Researcher: A loop methionine sits among the hydrophobic residues of this site on a DUF4123 domain-containing protein from Gammaproteobacteria.

The target sequence is: MGLVMSDPGWLLCGVQLEETPFLQAVIDAHQTIYQEHFADELMLNHQLGIQLRAYRELDDWRLLLILTPWMLSRLIFPRSDPGIPIPAAWQQQQREEAEYQLLGPAVELAMLGQNQRAHLNYYPQLGHYLLQPIALNMQQYDSAEAVFEAWNEVITTRDQNMKKLQRDCPWQKELSRREFFGRLSR

The starting 70-residue minibinder is: GPEIVPVDAEELRELFAMYLQAIDEGYAPSARAKLKDENTVIVTVVIQTPEGVDVRVSEISLEDFEKAIQ

Predicted complex (target, then binder):
Amino acid sequence: MGLVMSDPGWLLCGVQLEETPFLQAVIDAHQTIYQEHFADELMLNHQLGIQLRAYRELDDWRLLLILTPWMLSRLIFPRSDPGIPIPAAWQQQQREEAEYQLLGPAVELAMLGQNQRAHLNYYPQLGHYLLQPIALNMQQYDSAEAVFEAWNEVITTRDQNMKKLQRDCPWQKELSRREFFGRLSR
Amino acid sequence: GPEIVPVDAEELRELFAMYLQAIDEGYAPSARAKLKDENTVIVTVVIQTPEGVDVRVSEISLEDFEKAIQ
């Protein structure tokens, strides 16, 4: 019997793995998620495979981009317990008894001295991790290349050009919602 | 269970906007879309808030569903 913690801890999976086997474990887990939870989902694009890009390590976090038939997102995996409280509904035992959810509640984390906001998630093969959605409607893309071209160039250009002119623009909020549901159709 | 509400494409887009707003507010929403039959889609959106769980079940033709997500 292990210790009973007063604060729930993170379940950490794959922290001992080197990069390549870790990335393969992430791919394998998402294949399982696809097969178990998205087989009859209409809001997905089966022409897209599961792909990872841009793996990097910052502080005690492993970051990567993941493309799936249902979402483009950044995944953020801890190498050790980050000390962020796990809400009761998102503790390991509760999640294993609950229906799969793509997005959990948002949490705040510090990365390179800056606050980031990400959604908590859990899956048995992955443990607890964080997810930042980038694009949630994959229906209008013909290939993974089309998705990454659409989002990588725009994100990179905006971040570089707009940091000096950062402002809260209602058009950007509305456009982001349109891109989420309204598609980047051609 | 919750009442199934017929909707058109614009009403479905408004429901998805609520889903996006819930994400922005840091809640844990879900949205699923499944065929009921060859021409009908059931869309279920669940939003957990501090005040409770809001479940919205909508029925829409496949044609209007495709317009809404385009």

How do they meet?

Modeller: That methionine, target Met43, touches binder Phe16, Ala33 and Phe65, while neighbouring Leu42 meets binder Leu35, Val41 and Phe65. Binder Ile23 rests against target Leu103 and His119. All structures and outcomes here are computed, so experiments could show something different.

Researcher: What does L35Y do in the binder's first strand?

Modeller: It ranks higher and becomes the reference, the design to beat. Tyrosine lies against target Leu42 as leucine does, perhaps covering it more broadly. Nearby, binder Ala31 gains target Met43, while binder Gly26 and Ala28 lose hydrogen bonds, so the cause is uncertain.

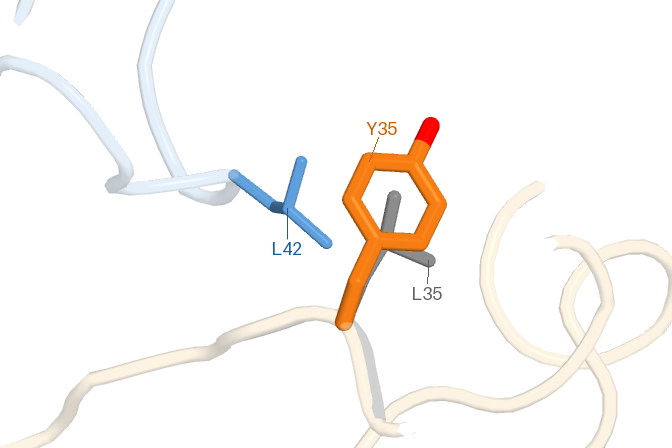
L35Y beside target Leu42, with the old side chain gray, the new one orange and target residues blue. Each close-up shows one of several predicted models, with close polar atoms joined by dashes; the description keeps to bonds found in a majority of the models.

Researcher: And F16I, in the first helix?

Modeller: The predicted effect is strongly negative. The Phe16 ring rests on target Met43, whereas the isoleucine variant cannot be placed reliably. A shorter, branched side chain probably cannot fill the ring's space.

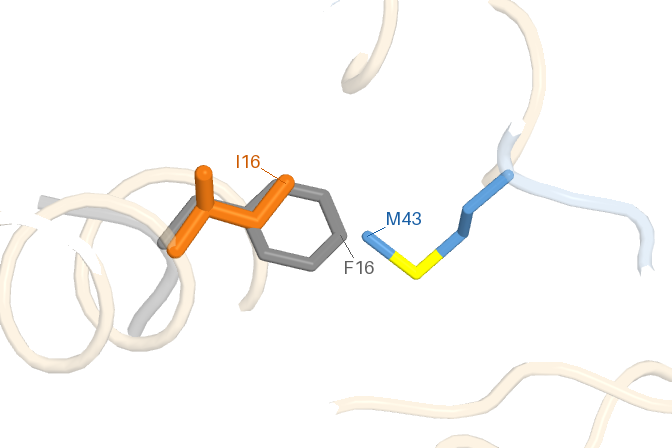
F16I with target Met43.

Researcher: What about P29S, in the first strand?

Modeller: The modelled interaction gets stronger, and serine is kept. Proline has no lasting target contact and lacks an amide hydrogen. Serine has one, which plausibly allows its new backbone pairing with target Leu103. The binder shifts, and the backbones of its Ile23 and Gly26 bond to target His119 and Ala106, respectively.

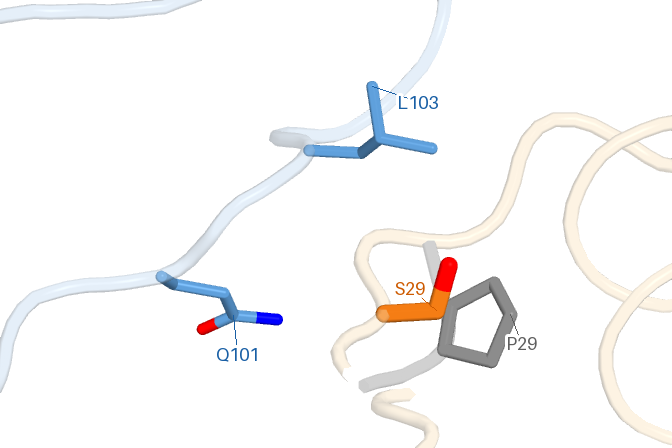
P29S with target Gln101 and Leu103.

Researcher: How does Q21E+V46I+I69M fare?

Modeller: It scores above the reference, and all three carry forward. In the second helix, binder Met69 keeps the backbone hydrogen bond to target Asn137 and trades packing on Gln139 for Met43, a suitable partner for a flexible, nonpolar chain. Positions 21, in the first helix, and 46, in the second strand, have no consistent target contact before or after. No substitution can be credited alone.

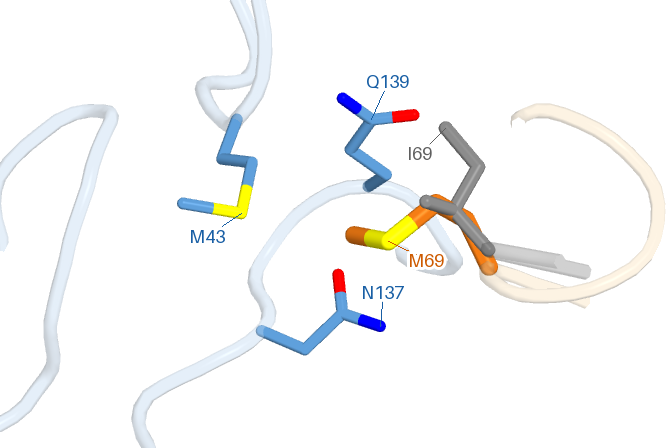
I69M with target Met43, Asn137 and Gln139.

Researcher: What happens with Y19F, in the first helix?

Modeller: It ranks lower, so tyrosine stays. Removing the hydroxyl ends a glancing contact with target Leu102, which is too faint to explain the result convincingly.

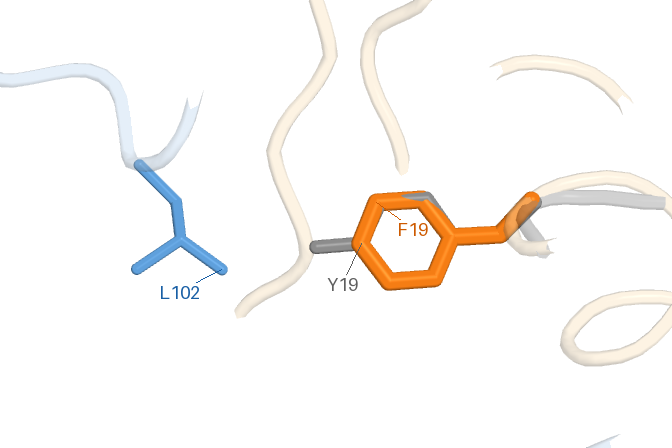
Y19F with target Leu102, the old binder overlaid on the new pose.

Researcher: And A33I, in the first strand?

Modeller: That scores far below the reference. Isoleucine preserves alanine's backbone bonds to target Glu41 and Leu42 and its contact with Met43, and adds packing on Leu42. However, binder Phe16 loses target Met43, and binder Ile23 loses target His119. The extra bulk seems to pry other parts of the interface apart.

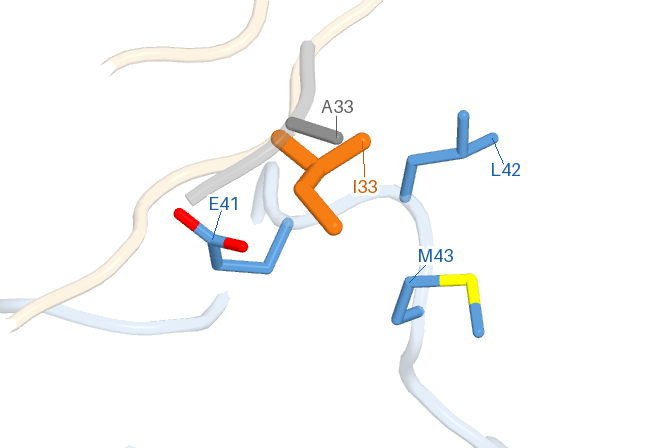
A33I with target Glu41, Leu42 and Met43, the old binder overlaid on the new pose.

Researcher: What does I23K do, late in the first helix?

Modeller: The modelled interaction gets weaker. Isoleucine lies against target Leu103 and His119, while lysine meets Leu136 and Asn137 with the binder docked differently. A charge probably suits the original, largely nonpolar spot poorly.

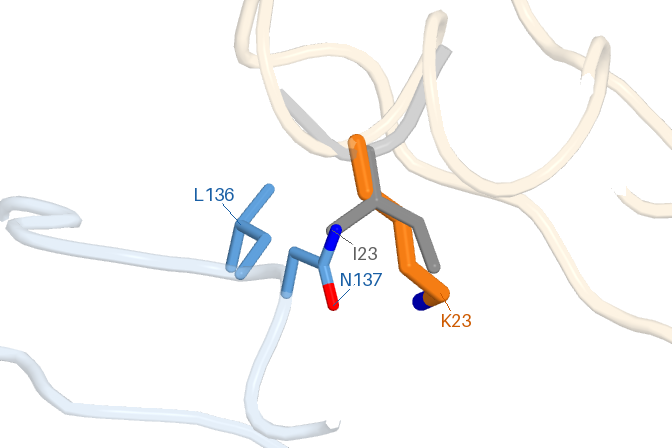
I23K with target Leu136 and Asn137, the old binder overlaid on the new pose.

Researcher: How about I23A+S29Q+K34R?

Modeller: It ranks much lower. Binder Ala23 keeps the backbone bond to target His119 but loses isoleucine's packing. Binder Gln29 still pairs with target Leu103 and now leans on it, while Arg34, in the first strand, gives up lysine's salt bridge to target Asp40. Binder Phe65 and Met69 also leave target Met43. Those losses may all contribute, but their effects cannot be separated.

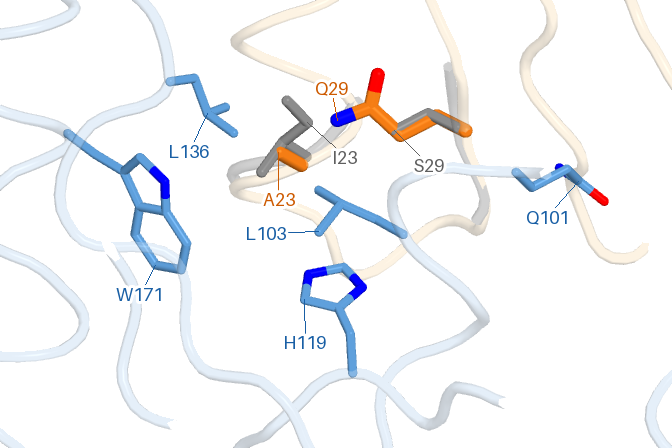
I23A+S29Q with target Gln101, Leu103, His119, Leu136 and Trp171, the old binder overlaid on the new pose.

Researcher: And E25D, at the end of the first helix?

Modeller: The predicted effect is negative. Both residues bond to target Arg117 through their backbone, so the contacts offer no explanation. Aspartate's lower preference for helices is one possibility.

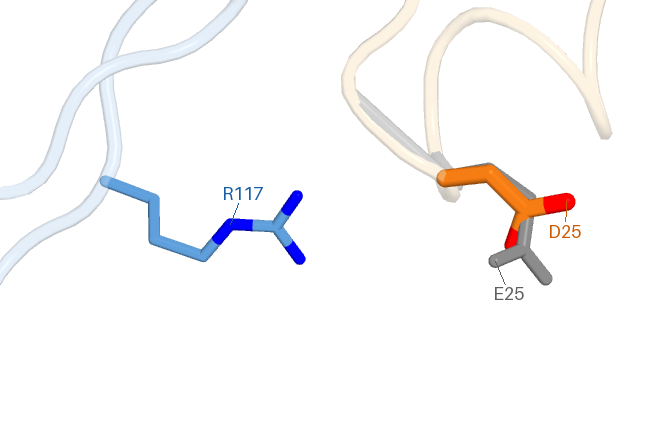
E25D with target Arg117.

Researcher: What comes of S29V?

Modeller: It scores about level, and serine stays. Valine retains the backbone pairing with target Leu103 and adds side-chain contact there, to no evident benefit. This suggests that the backbone matters most at this position.

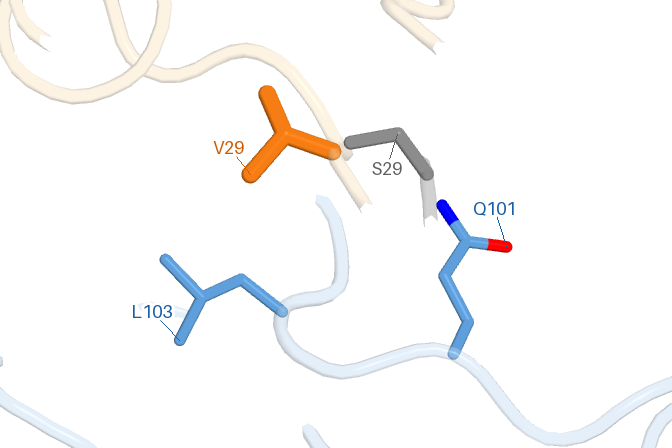
S29V with target Gln101 and Leu103.

Researcher: What about Y27L, in the loop after the first helix?

Modeller: It scores below the reference. Either residue only brushes target Gly104, Pro105 and His119, but with leucine, binder Ile23 stops packing against His119. The aromatic ring may support this region indirectly.

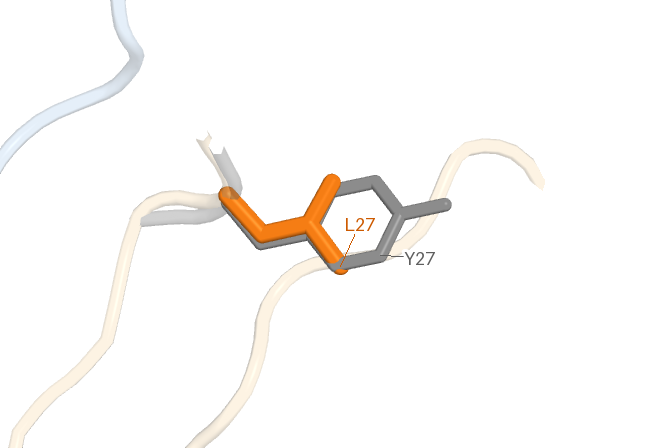
Y27L, with no target residue near enough to be drawn.

Researcher: How does L20R+S30A+R32F+Y35R do?

Modeller: It ranks far lower, with no dependable docking arrangement. In the reference, helical Leu20 grazes target Leu136, strand residues Ser30 and Arg32 touch the target lightly, and Tyr35 covers target Leu42. Replacing two hydrophobic side chains with arginine could be costly, though no single cause is isolated.

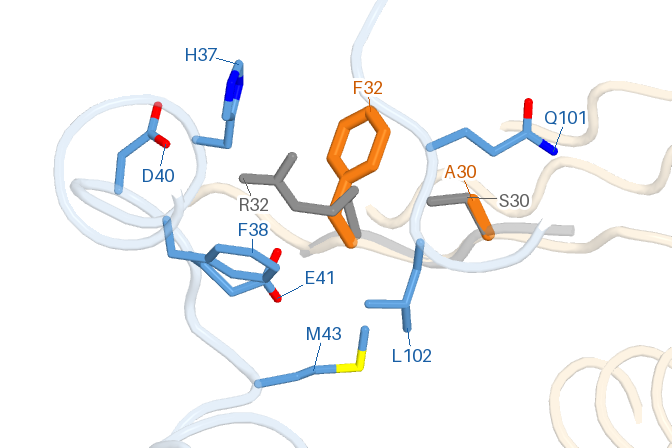
R32F+S30A near target Glu41, Met43, Gln101 and Leu102, the variant overlaid on the earlier design's pose.

Researcher: And A31G, in the first strand?

Modeller: The modelled interaction gets much weaker. Alanine and glycine both just skim target Glu41 and Met43, leaving the drop unexplained by contacts. Glycine may loosen the strand or leave a cavity in the binder.

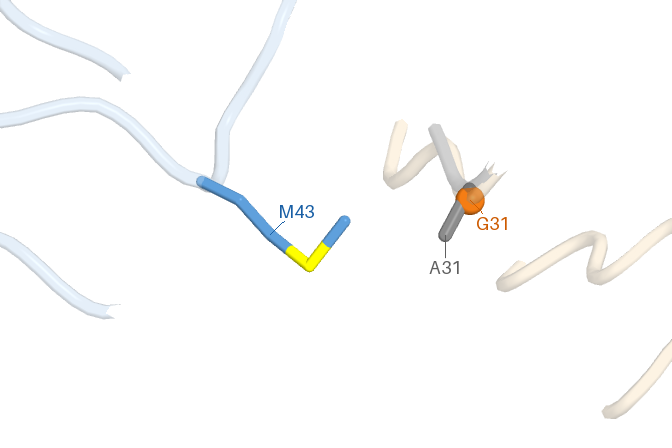
A31G with target Met43.

Researcher: What does A17E+Y19F+R32G+Q48E do?

Modeller: The predicted effect is positive, and this becomes the reference. In the first helix, where Ala17 has no regular partner, Glu17 lies against target Arg177 and Phe181, forming a salt bridge with the arginine. Binder Phe19 now meets target Leu136, and Gly32 remains marginal. In the second strand, position 48 switches its hydrogen bond from target Gln101 to Trp90.

Binder Ile23 also leaves target His119 for Arg117 and Leu175, binder Glu25 loses its bond to Arg117, and binder Asp24 approaches the like-charged target Glu174. The salt bridge is an appealing explanation but is not isolated. Since Y19F alone ranks lower, its effect either depends on context or is outweighed here.

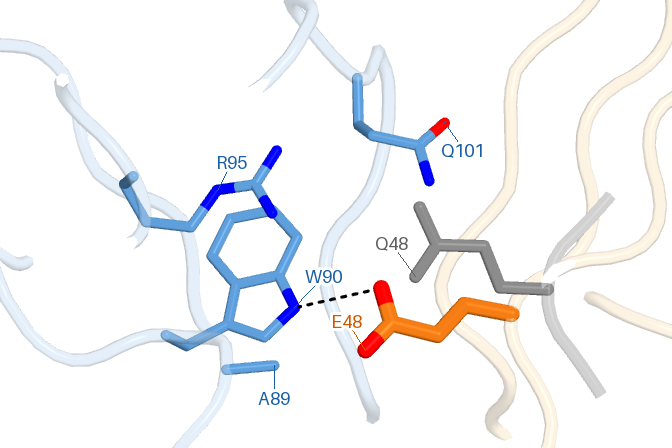
Q48E with target Ala89, Trp90, Arg95 and Gln101.

Researcher: And E17A+G32R+Y35L, which restores three starting residues?

Modeller: It scores below the reference. Binder Ala17 loses target Arg177 and Phe181, and as the binder shifts, its Arg13 leaves Phe181 and its Phe16 leaves Phe180 and Phe181. Binder Arg32 gains a salt bridge to target Glu99, and Leu35 still touches target Leu42. This fits a role for Glu17 in seating the helix, although the other substitutions may matter too.

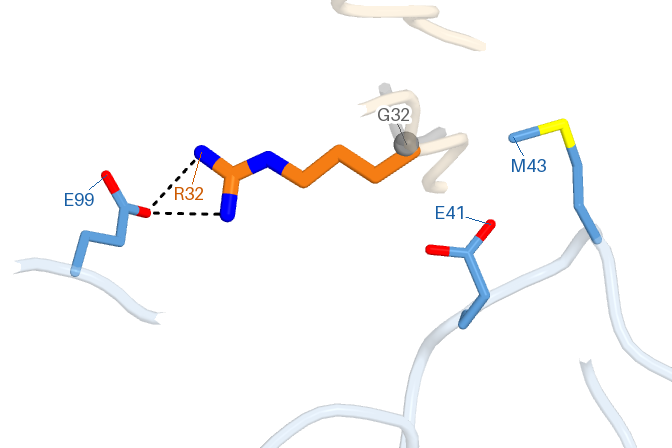
G32R with target Glu41, Met43 and Glu99.

Researcher: What about Q70H, at the binder's C terminus?

Modeller: The ranking is essentially unchanged, so glutamine stays. Its backbone bond with target Phe181 gives way to histidine's light contact with Phe181, Gly182 and Arg183, suggesting that this terminal bond adds little.

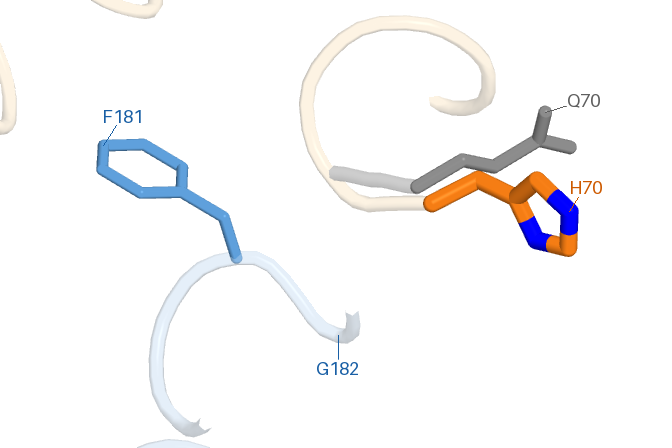
Q70H with target Phe181 and Gly182.

Researcher: Which design ranks highest overall?

Modeller: The one carrying A17E+Y19F+Q21E+P29S+R32G+L35Y+V46I+Q48E+I69M. It scores far above the start, and its interface is predicted with confidence.

Its sequence is: GPEIVPVDAEELRELFEMFLEAIDEGYASSAGAKYKDENTVIVTVIIETPEGVDVRVSEISLEDFEKAMQ

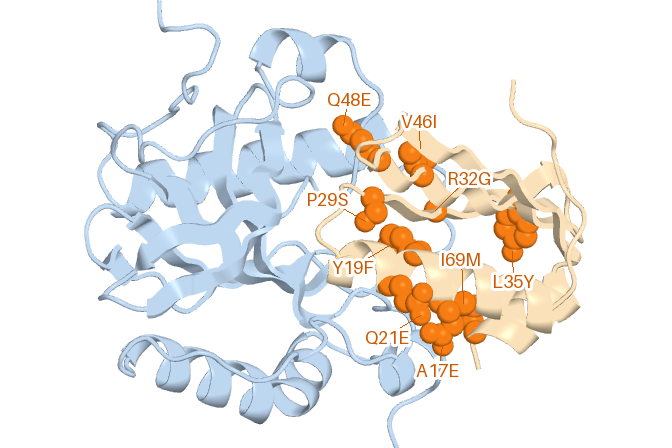
The final complex, with the target pale blue, the binder pale orange and side chains that differ from the start as orange spheres.

Researcher: So what does this target want from a binder?

Modeller: The predictions favor a helix with a hydrophobic face: an aromatic at binder position 16 against target Met43, Phe180 and Phe181, leucine at 20 against Leu175 and Phe180, and isoleucine at 23 against Leu103 and Leu175. Glutamate at 17 facing target Arg177 and methionine at 69 on target Phe180 also fit, though their support comes only from combined substitutions.

Along the binder's first strand, they favor a residue at 29 whose backbone can pair with target Leu103, such as serine or valine, alanines at 31 and 33, and tyrosine at 35 over target Leu42. Binder Glu25 and Tyr27 are worth keeping. They disfavor isoleucine at 16, lysine at 23, proline at 29, glycine at 31 and branched bulk at 33.